Side-chain recognition between a minibinder and a lamprey kinase

The target was dual specificity tyrosine-phosphorylation-regulated kinase 2-like from Petromyzontidae, possibly a single domain of it: MAKELQGRASDERYGVIRVLDTFQFRGHNCLVVELLKRSLKDVVRKGSAGRIYPRRLREYTGAILDFLLYAKGRGVVHADIKPDNILLTADGKVRVNDFGCSFYLKYKTQTVGGTLPYMAPELLLGYRVTCAVDMWALGCTVAELATGKVLFNSQTYKDHLHRCIEMGSETPDDA

The starting design was a minibinder of 68 residues: DEEKKIKYFAASFAAFLYLLSNTDDPKKREKLKKEFKKELKKYADEVNPDVVKLFDYLFDEVFERYFS

The two are predicted to dock like this:
Amino acid sequence: MAKELQGRASDERYGVIRVLDTFQFRGHNCLVVELLKRSLKDVVRKGSAGRIYPRRLREYTGAILDFLLYAKGRGVVHADIKPDNILLTADGKVRVNDFGCSFYLKYKTQTVGGTLPYMAPELLLGYRVTCAVDMWALGCTVAELATGKVLFNSQTYKDHLHRCIEMGSETPDDA
Amino acid sequence: DEEKKIKYFAASFAAFLYLLSNTDDPKKREKLKKEFKKELKKYADEVNPDVVKLFDYLFDEVFERYFS
């Protein structure tokens, strides 16, 4: 799957991590990838403000959207969108990494995968998933980058499901 | 309290992106957009206005580029 998304013409344009070379070493398939500076998780944790500036966040969100539009057009669900998987090149460009949970919509090959705080309800329940799970995860990611705090800091699948349902059922008042 | 309000507003943002993704009906998408803008107004005087403006901008970008 990652090979099809990493086609030469689309790599730089749509923010897929660039594979520069491949080789075998001692029976292992090895990839040479472009040098990446840090993840957006790192930027939030190491920044003095503990969050990302509105102008930069607008830029990063736009770049992630470029990727998600490309992936949707190819029928691909990434399934693990989170700040840790959004990397920056040395010149500040966004690259989406880690297609280990990714799958094609047409092939009913999905697992209970991804990263718990960013999981949509259908991923938690093992139902059929669509590109909607990437948009849920985008929302969770953007919220974390904007605030510096994990939106749903869940420890178990049951805890996460409860938090998602709780948020959907009622908006808290000022008390 | 303000942090809690910001958390619920941010959760609303994620929920609206998710709901938009689960429909292809342009009329339903416009209804969801109006509902999110109503949610924005609800929080406009209760939380940091810079946060409200940021999510307003980001929602419009996502809506126009991904769902239009």

The site was largely helical and nonpolar, with scattered charges. Binder helix 1 lay against target Trp136, Gly139, Leu151, Phe152 and Met167 and made a hydrogen bond to Glu122. Binder helix 3 followed the target from Pro54 to Lys72, meeting Arg58, Leu65 and Asp66 along the way.

All structures, and all gains, losses and ties in binding, were computed rather than measured. Each trial edited the best binder so far, called the baseline, and was compared with it.

1. The edit p.Ala14Val enlarged a helix 1 residue that rested on target Gly139. With it, the binder was predicted to hold the target more firmly, and the variant became the baseline. Val14 reached target Trp136 and Cys140 as well as Gly139. Nearby, binder Ala10 replaced Ala11 against target Leu151, and binder Leu17 eased away from target Met135 and Leu138. Glycine leaves a hollow on a helix surface, and valine probably filled this one better than alanine.

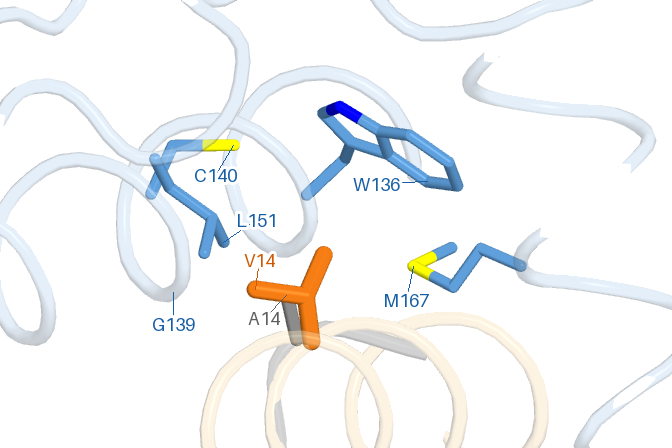
The p.Ala14Val edit, with the old side chain in gray, the new one in orange, and target Trp136, Gly139, Cys140, Leu151 and Met167 in blue. Each close-up shows one of several predicted models, with close polar atoms joined by dashes; the text goes by what most predictions agree on, which may be fewer bonds.

2. In helix 3, p.Glu61Ser shortened a side chain that only grazed target Leu65. The variant's modelled binding was on par with that of the baseline, which was retained. Serine grazed the same leucine, suggesting that the glutamate's length and charge had contributed little.

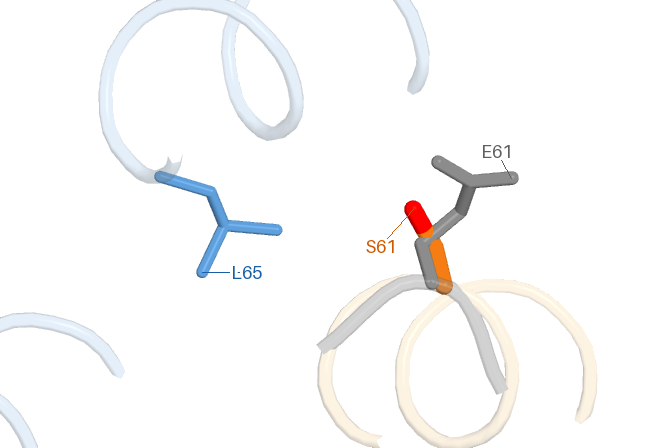
The p.Glu61Ser edit beside target Leu65.

3. The pair p.Ala15Gly/p.Arg65Asp altered helices 1 and 3. Ala15 had touched target Met167, while Arg65 had lain against target Gly62, hydrogen-bonded to its backbone and formed a salt bridge with Asp66. The predicted consequence was greatly weakened binding, and the pair was dropped. Gly15 merely brushed target Glu170 and Asp65 had no stable partner, although binder Glu61 gained a salt bridge to target Arg58. Lost contacts, repulsion from target Asp66 and glycine's tendency to loosen helices could all have contributed.

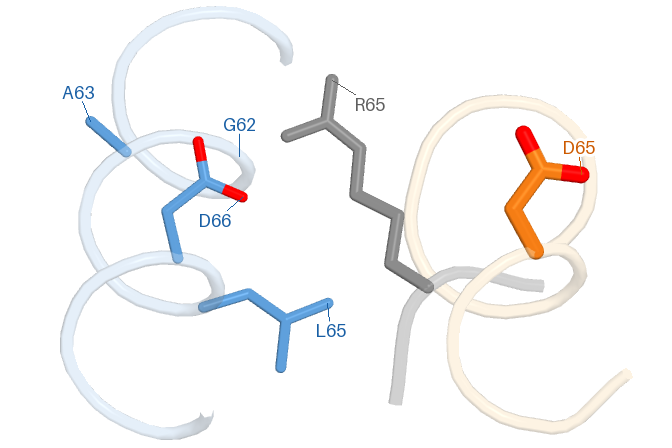
The p.Arg65Asp edit with target Gly62, Ala63, Leu65 and Asp66.

4. The edits p.Ala11Val/p.Leu17Phe added bulk to helix 1, where Ala11 had met target Phe152 and Met167, and Leu17 had skimmed Met135 and Gly139. Together they were expected to leave the binder less tightly bound, and neither was kept. Val11 added target Leu151, Phe17 settled on Gly139, and binder Tyr18 shifted from target Ala132 to Pro121. The extra volume may have displaced the helix, though neither edit could be singled out.

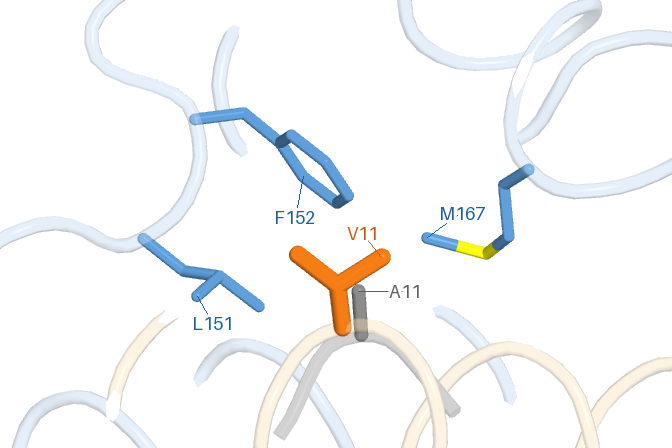
The p.Ala11Val edit among target Leu151, Phe152 and Met167.

5. The edit p.Tyr66Met replaced a helix 3 ring that lay against target Leu68, Leu69, Lys72 and Met135. Computed affinity stayed about level with the baseline, and tyrosine remained. Methionine exchanged target Lys72 for Leu65 and kept the other partners, so a flexible nonpolar chain apparently served as well as the ring.

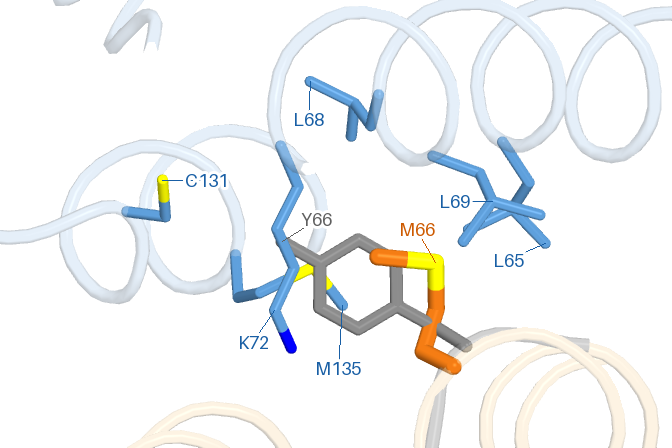
The p.Tyr66Met edit with target Leu65, Leu68, Leu69, Lys72 and Met135.

6. The same tyrosine, on the same leucine-rich patch, was next changed by p.Tyr66Trp. With this edit, the modelled binder held the target less firmly, and the baseline stood. Tryptophan kept the tyrosine's partners and added target Cys131. Neighbouring contacts also grew, but farther along helix 3, binder Leu54 lost target Pro54 and binder Leu58 lost target Leu57. The larger ring may have improved local packing at the expense of the helix's other end.

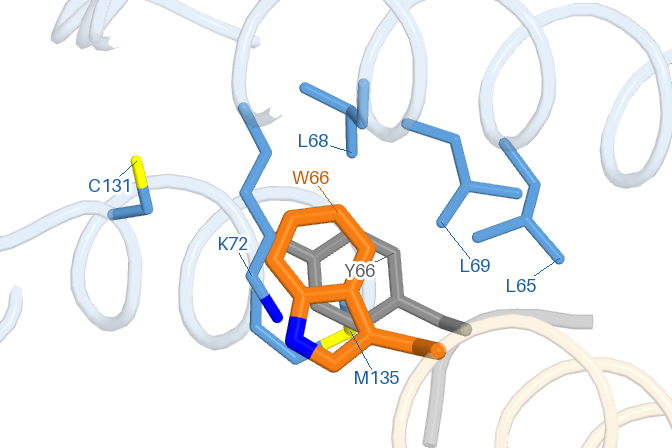
The p.Tyr66Trp edit with target Leu68, Leu69, Lys72, Cys131 and Met135.

7. The edit p.Ala11Ser added a hydroxyl to the small residue facing target Phe152 and Met167. This variant's predicted binding was comparable to the baseline's, and it was not adopted. Serine kept both contacts, suggesting that the position tolerated some polarity in a small side chain.

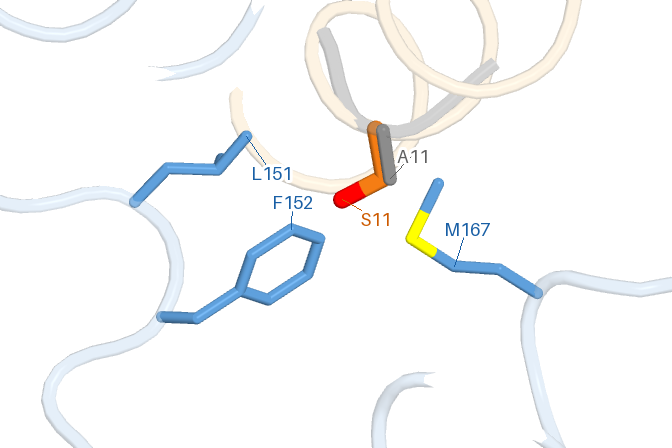
The p.Ala11Ser edit beside target Leu151, Phe152 and Met167.

8. The pair p.Ala11Tyr/p.Val14Trp placed aromatic rings one helical turn apart. Ala11 had touched target Phe152 and Met167, and Val14 had touched Trp136, Gly139 and Cys140. The computed consequence was much weaker binding, and both edits were discarded. Trp14 spread onto target Leu151, Phe152 and Met167, while Tyr11 traded Phe152 for Leu151. Binder Tyr18 lost its packing against target Glu122 and Ala132. The rings together probably crowded a closely fitted face and changed how helix 1 sat.

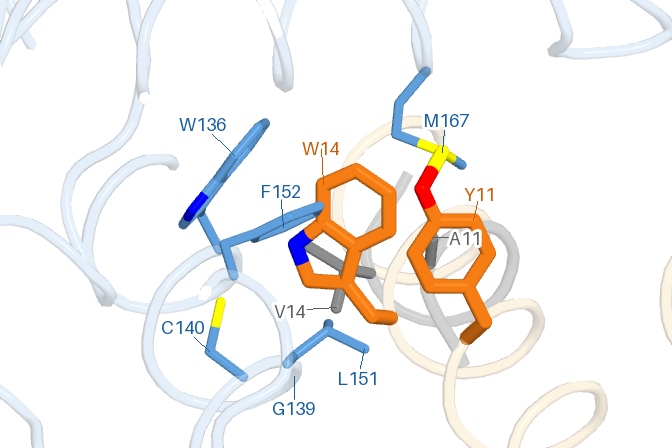
The p.Ala11Tyr/p.Val14Trp edits with target Trp136, Gly139, Cys140, Leu151, Phe152 and Met167.

9. The edits p.Tyr18His/p.Glu46Lys changed a helix 1 ring and reversed a loop charge. Tyr18 had contacted target Glu122, Ala132 and Trp136, hydrogen-bonding to the glutamate, whereas Glu46 had no lasting target contact. The pair was predicted to leave the binder more tightly bound and entered the baseline. His18 kept the hydrogen bond and the packing against Ala132 and Trp136, and Lys46 found no steady partner in this trial. The contacts did not explain the gain, though an easier fit for the smaller ring or longer-range electrostatics were possible causes.

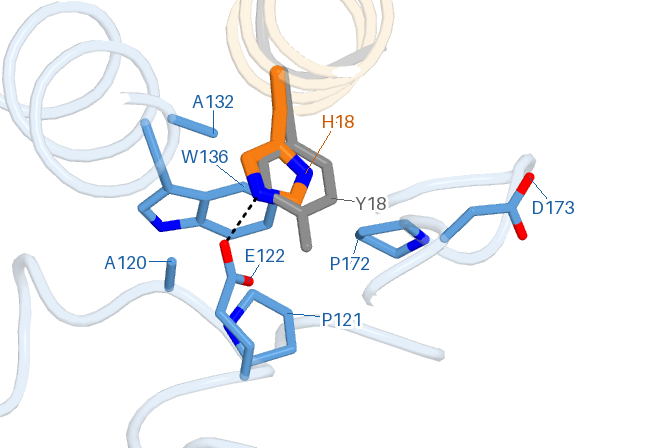
The p.Tyr18His edit with target residues including Glu122, Ala132 and Trp136.

10. In helix 3, p.Tyr57Asp/p.Glu61Leu replaced a tyrosine that leaned on target Arg58 and the glutamate that grazed target Leu65. Predicted affinity rose above the baseline, and both edits were carried forward. Asp57 formed a salt bridge with Arg58, while Leu61 nestled against target Arg58, Thr61 and Leu65. Arginine offers a charged tip and a nonpolar stem, and the pair plausibly complemented both, although their separate shares were unknown.

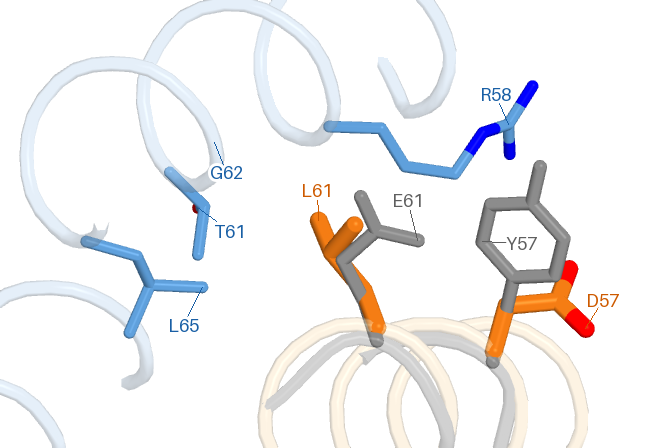
The p.Tyr57Asp/p.Glu61Leu edits with target Arg58, Thr61, Gly62 and Leu65.

11. The pair p.Phe55Met/p.Tyr66Asn exchanged two helix 3 aromatics. Phe55 had touched target Ala143, and Tyr66 by now covered target Leu65, Leu68, Leu69, Lys72 and Met135. With these edits, the binder was computed to hold the target less firmly, so they were set aside. Met55 still met Ala143, but Asn66 only skimmed Leu65 and Met135. Leaving the nonpolar patch to a short polar residue was the likelier cost, though a contribution from Met55 could not be excluded.

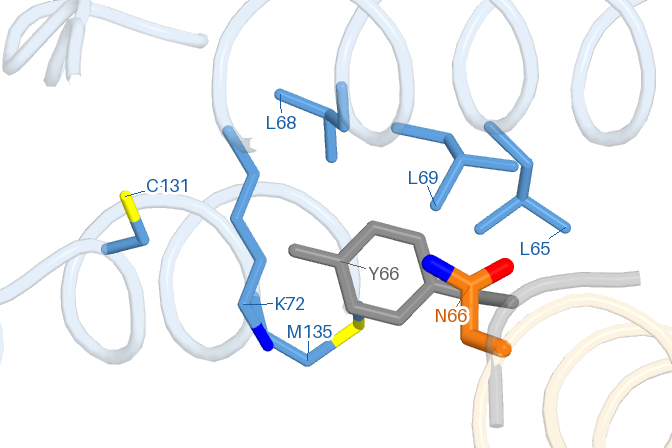
The p.Tyr66Asn edit with target Leu65, Leu68, Leu69, Lys72 and Met135.

12. The edit p.Arg65Gln neutralized the binder residue that contacted target Gly62 and Leu65 and paired with Asp66. Modelled binding was on par with that of the baseline, which kept its arginine. Glutamine preserved the packing and the hydrogen bond to the Gly62 backbone, and replaced the salt bridge with a hydrogen bond to Asp66. Reach and hydrogen-bond donation therefore seemed to matter more than positive charge.

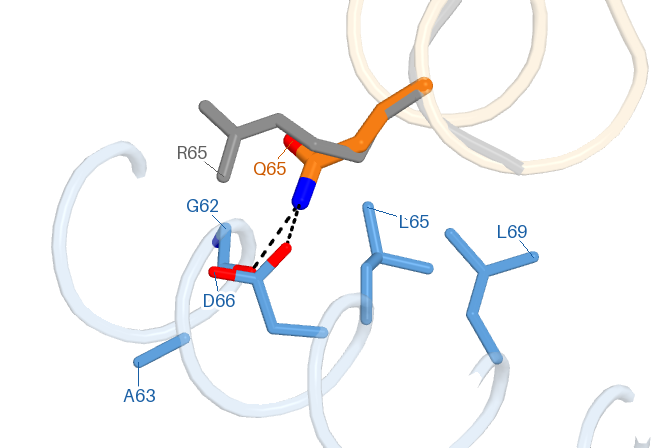
The p.Arg65Gln edit with target residues including Gly62, Leu65 and Asp66.

13. Near the start of helix 1, p.Lys4Gln changed a residue with no persistent target contact. The predicted consequence was preserved binding, and the baseline was unchanged. Glutamine only brushed target Met167, consistent with a peripheral position.

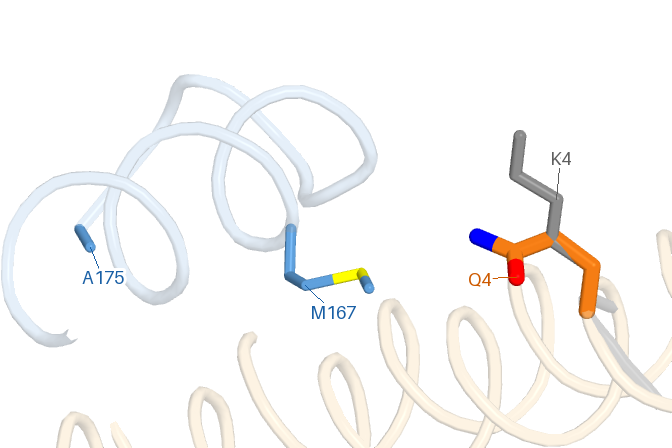
The p.Lys4Gln edit with target Met167 and Ala175.

14. The edits p.Ala10Leu/p.Tyr66Phe enlarged a helix 1 residue touching target Leu151 and removed the hydroxyl from the ring covering the leucine-rich patch. They were expected to leave the binder about as tightly bound and were not retained. Phe66 kept all the tyrosine's partners, and Leu10 added target Ala143. Binder Phe55 replaced Leu58 against target Val142, and binder Glu3 lost its packing against target Lys149. The hydroxyl appeared dispensable, although opposing effects of the edits might have cancelled.

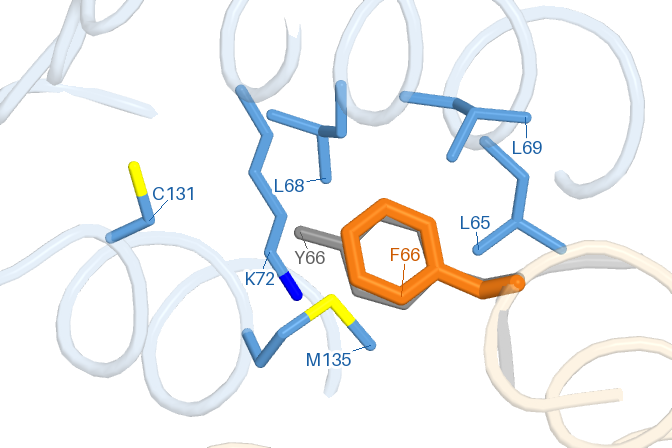
The p.Tyr66Phe edit with target Leu65, Leu68, Leu69, Lys72 and Met135.

15. The pair p.Ile6Asn/p.Leu61Gly changed a helix 1 residue that grazed target Thr147 and the leucine seated against target Arg58, Thr61 and Leu65. Computed affinity sank below the baseline, and neither edit was kept. Asn6 had no stable contact, and Gly61 scarcely reached Leu65. Loss of the leucine's packing and a more flexible helix 3 were plausible causes, but the effect of Asn6 was not isolated.

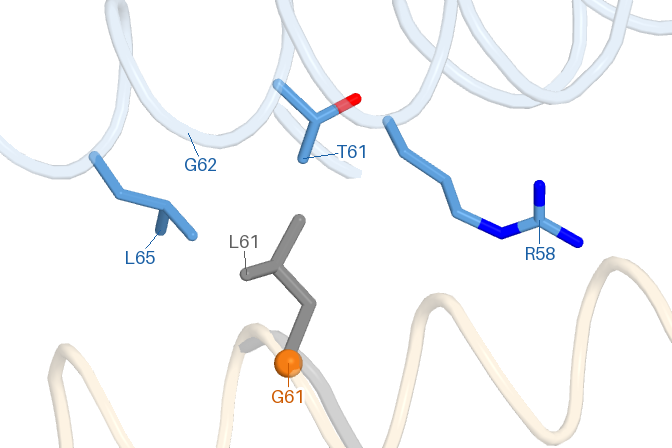
The p.Leu61Gly edit with target Arg58, Thr61, Gly62 and Leu65.

The best design overall emerged from trial 10, carried p.Ala14Val/p.Tyr18His/p.Glu46Lys/p.Tyr57Asp/p.Glu61Leu, and had this sequence: DEEKKIKYFAASFVAFLHLLSNTDDPKKREKLKKEFKKELKKYADKVNPDVVKLFDDLFDLVFERYFS

It was predicted to bind far better than the starting design, and its interface was modelled with confidence. In this complex, binder Lys46 formed a salt bridge with target Asp173, a contact not evident when the lysine was introduced.

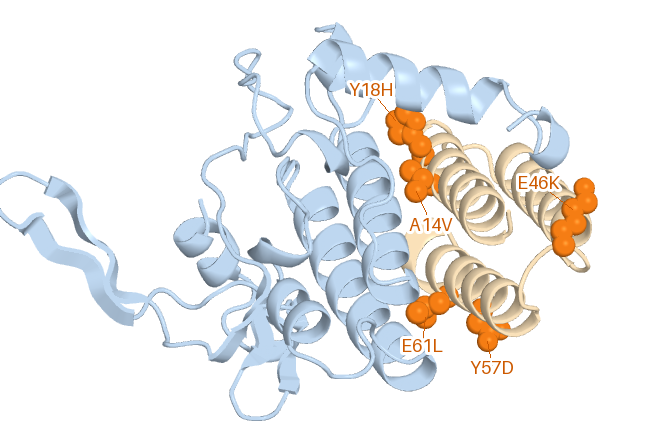
The whole final complex, with the target in pale blue, the binder in pale orange, and the side chains that differ from the start as orange spheres.

On binder helix 1, the predictions favored a compact face: alanine or serine at position 11, valine at 14 over target Gly139, and a hydrogen-bonding ring at 18 beside target Glu122, with histidine preferred when accompanied by lysine at loop position 46. On helix 3, they favored aspartate at 57 together with leucine at 61 around target Arg58, a long hydrogen-bond donor such as arginine or glutamine at 65, and tyrosine, methionine or probably phenylalanine at 66. Binder Phe13, Leu54, Leu58, Val62 and Phe67 supplied further nonpolar contacts but were never varied. The predictions disfavored tryptophan at 66 and, on the evidence of paired edits only, added bulk at 11 and 17, large rings at 11 and 14, glycine at 15 or 61, aspartate at 65 and asparagine at 66. Overall, they favored side chains that filled the available space without unseating their neighbours.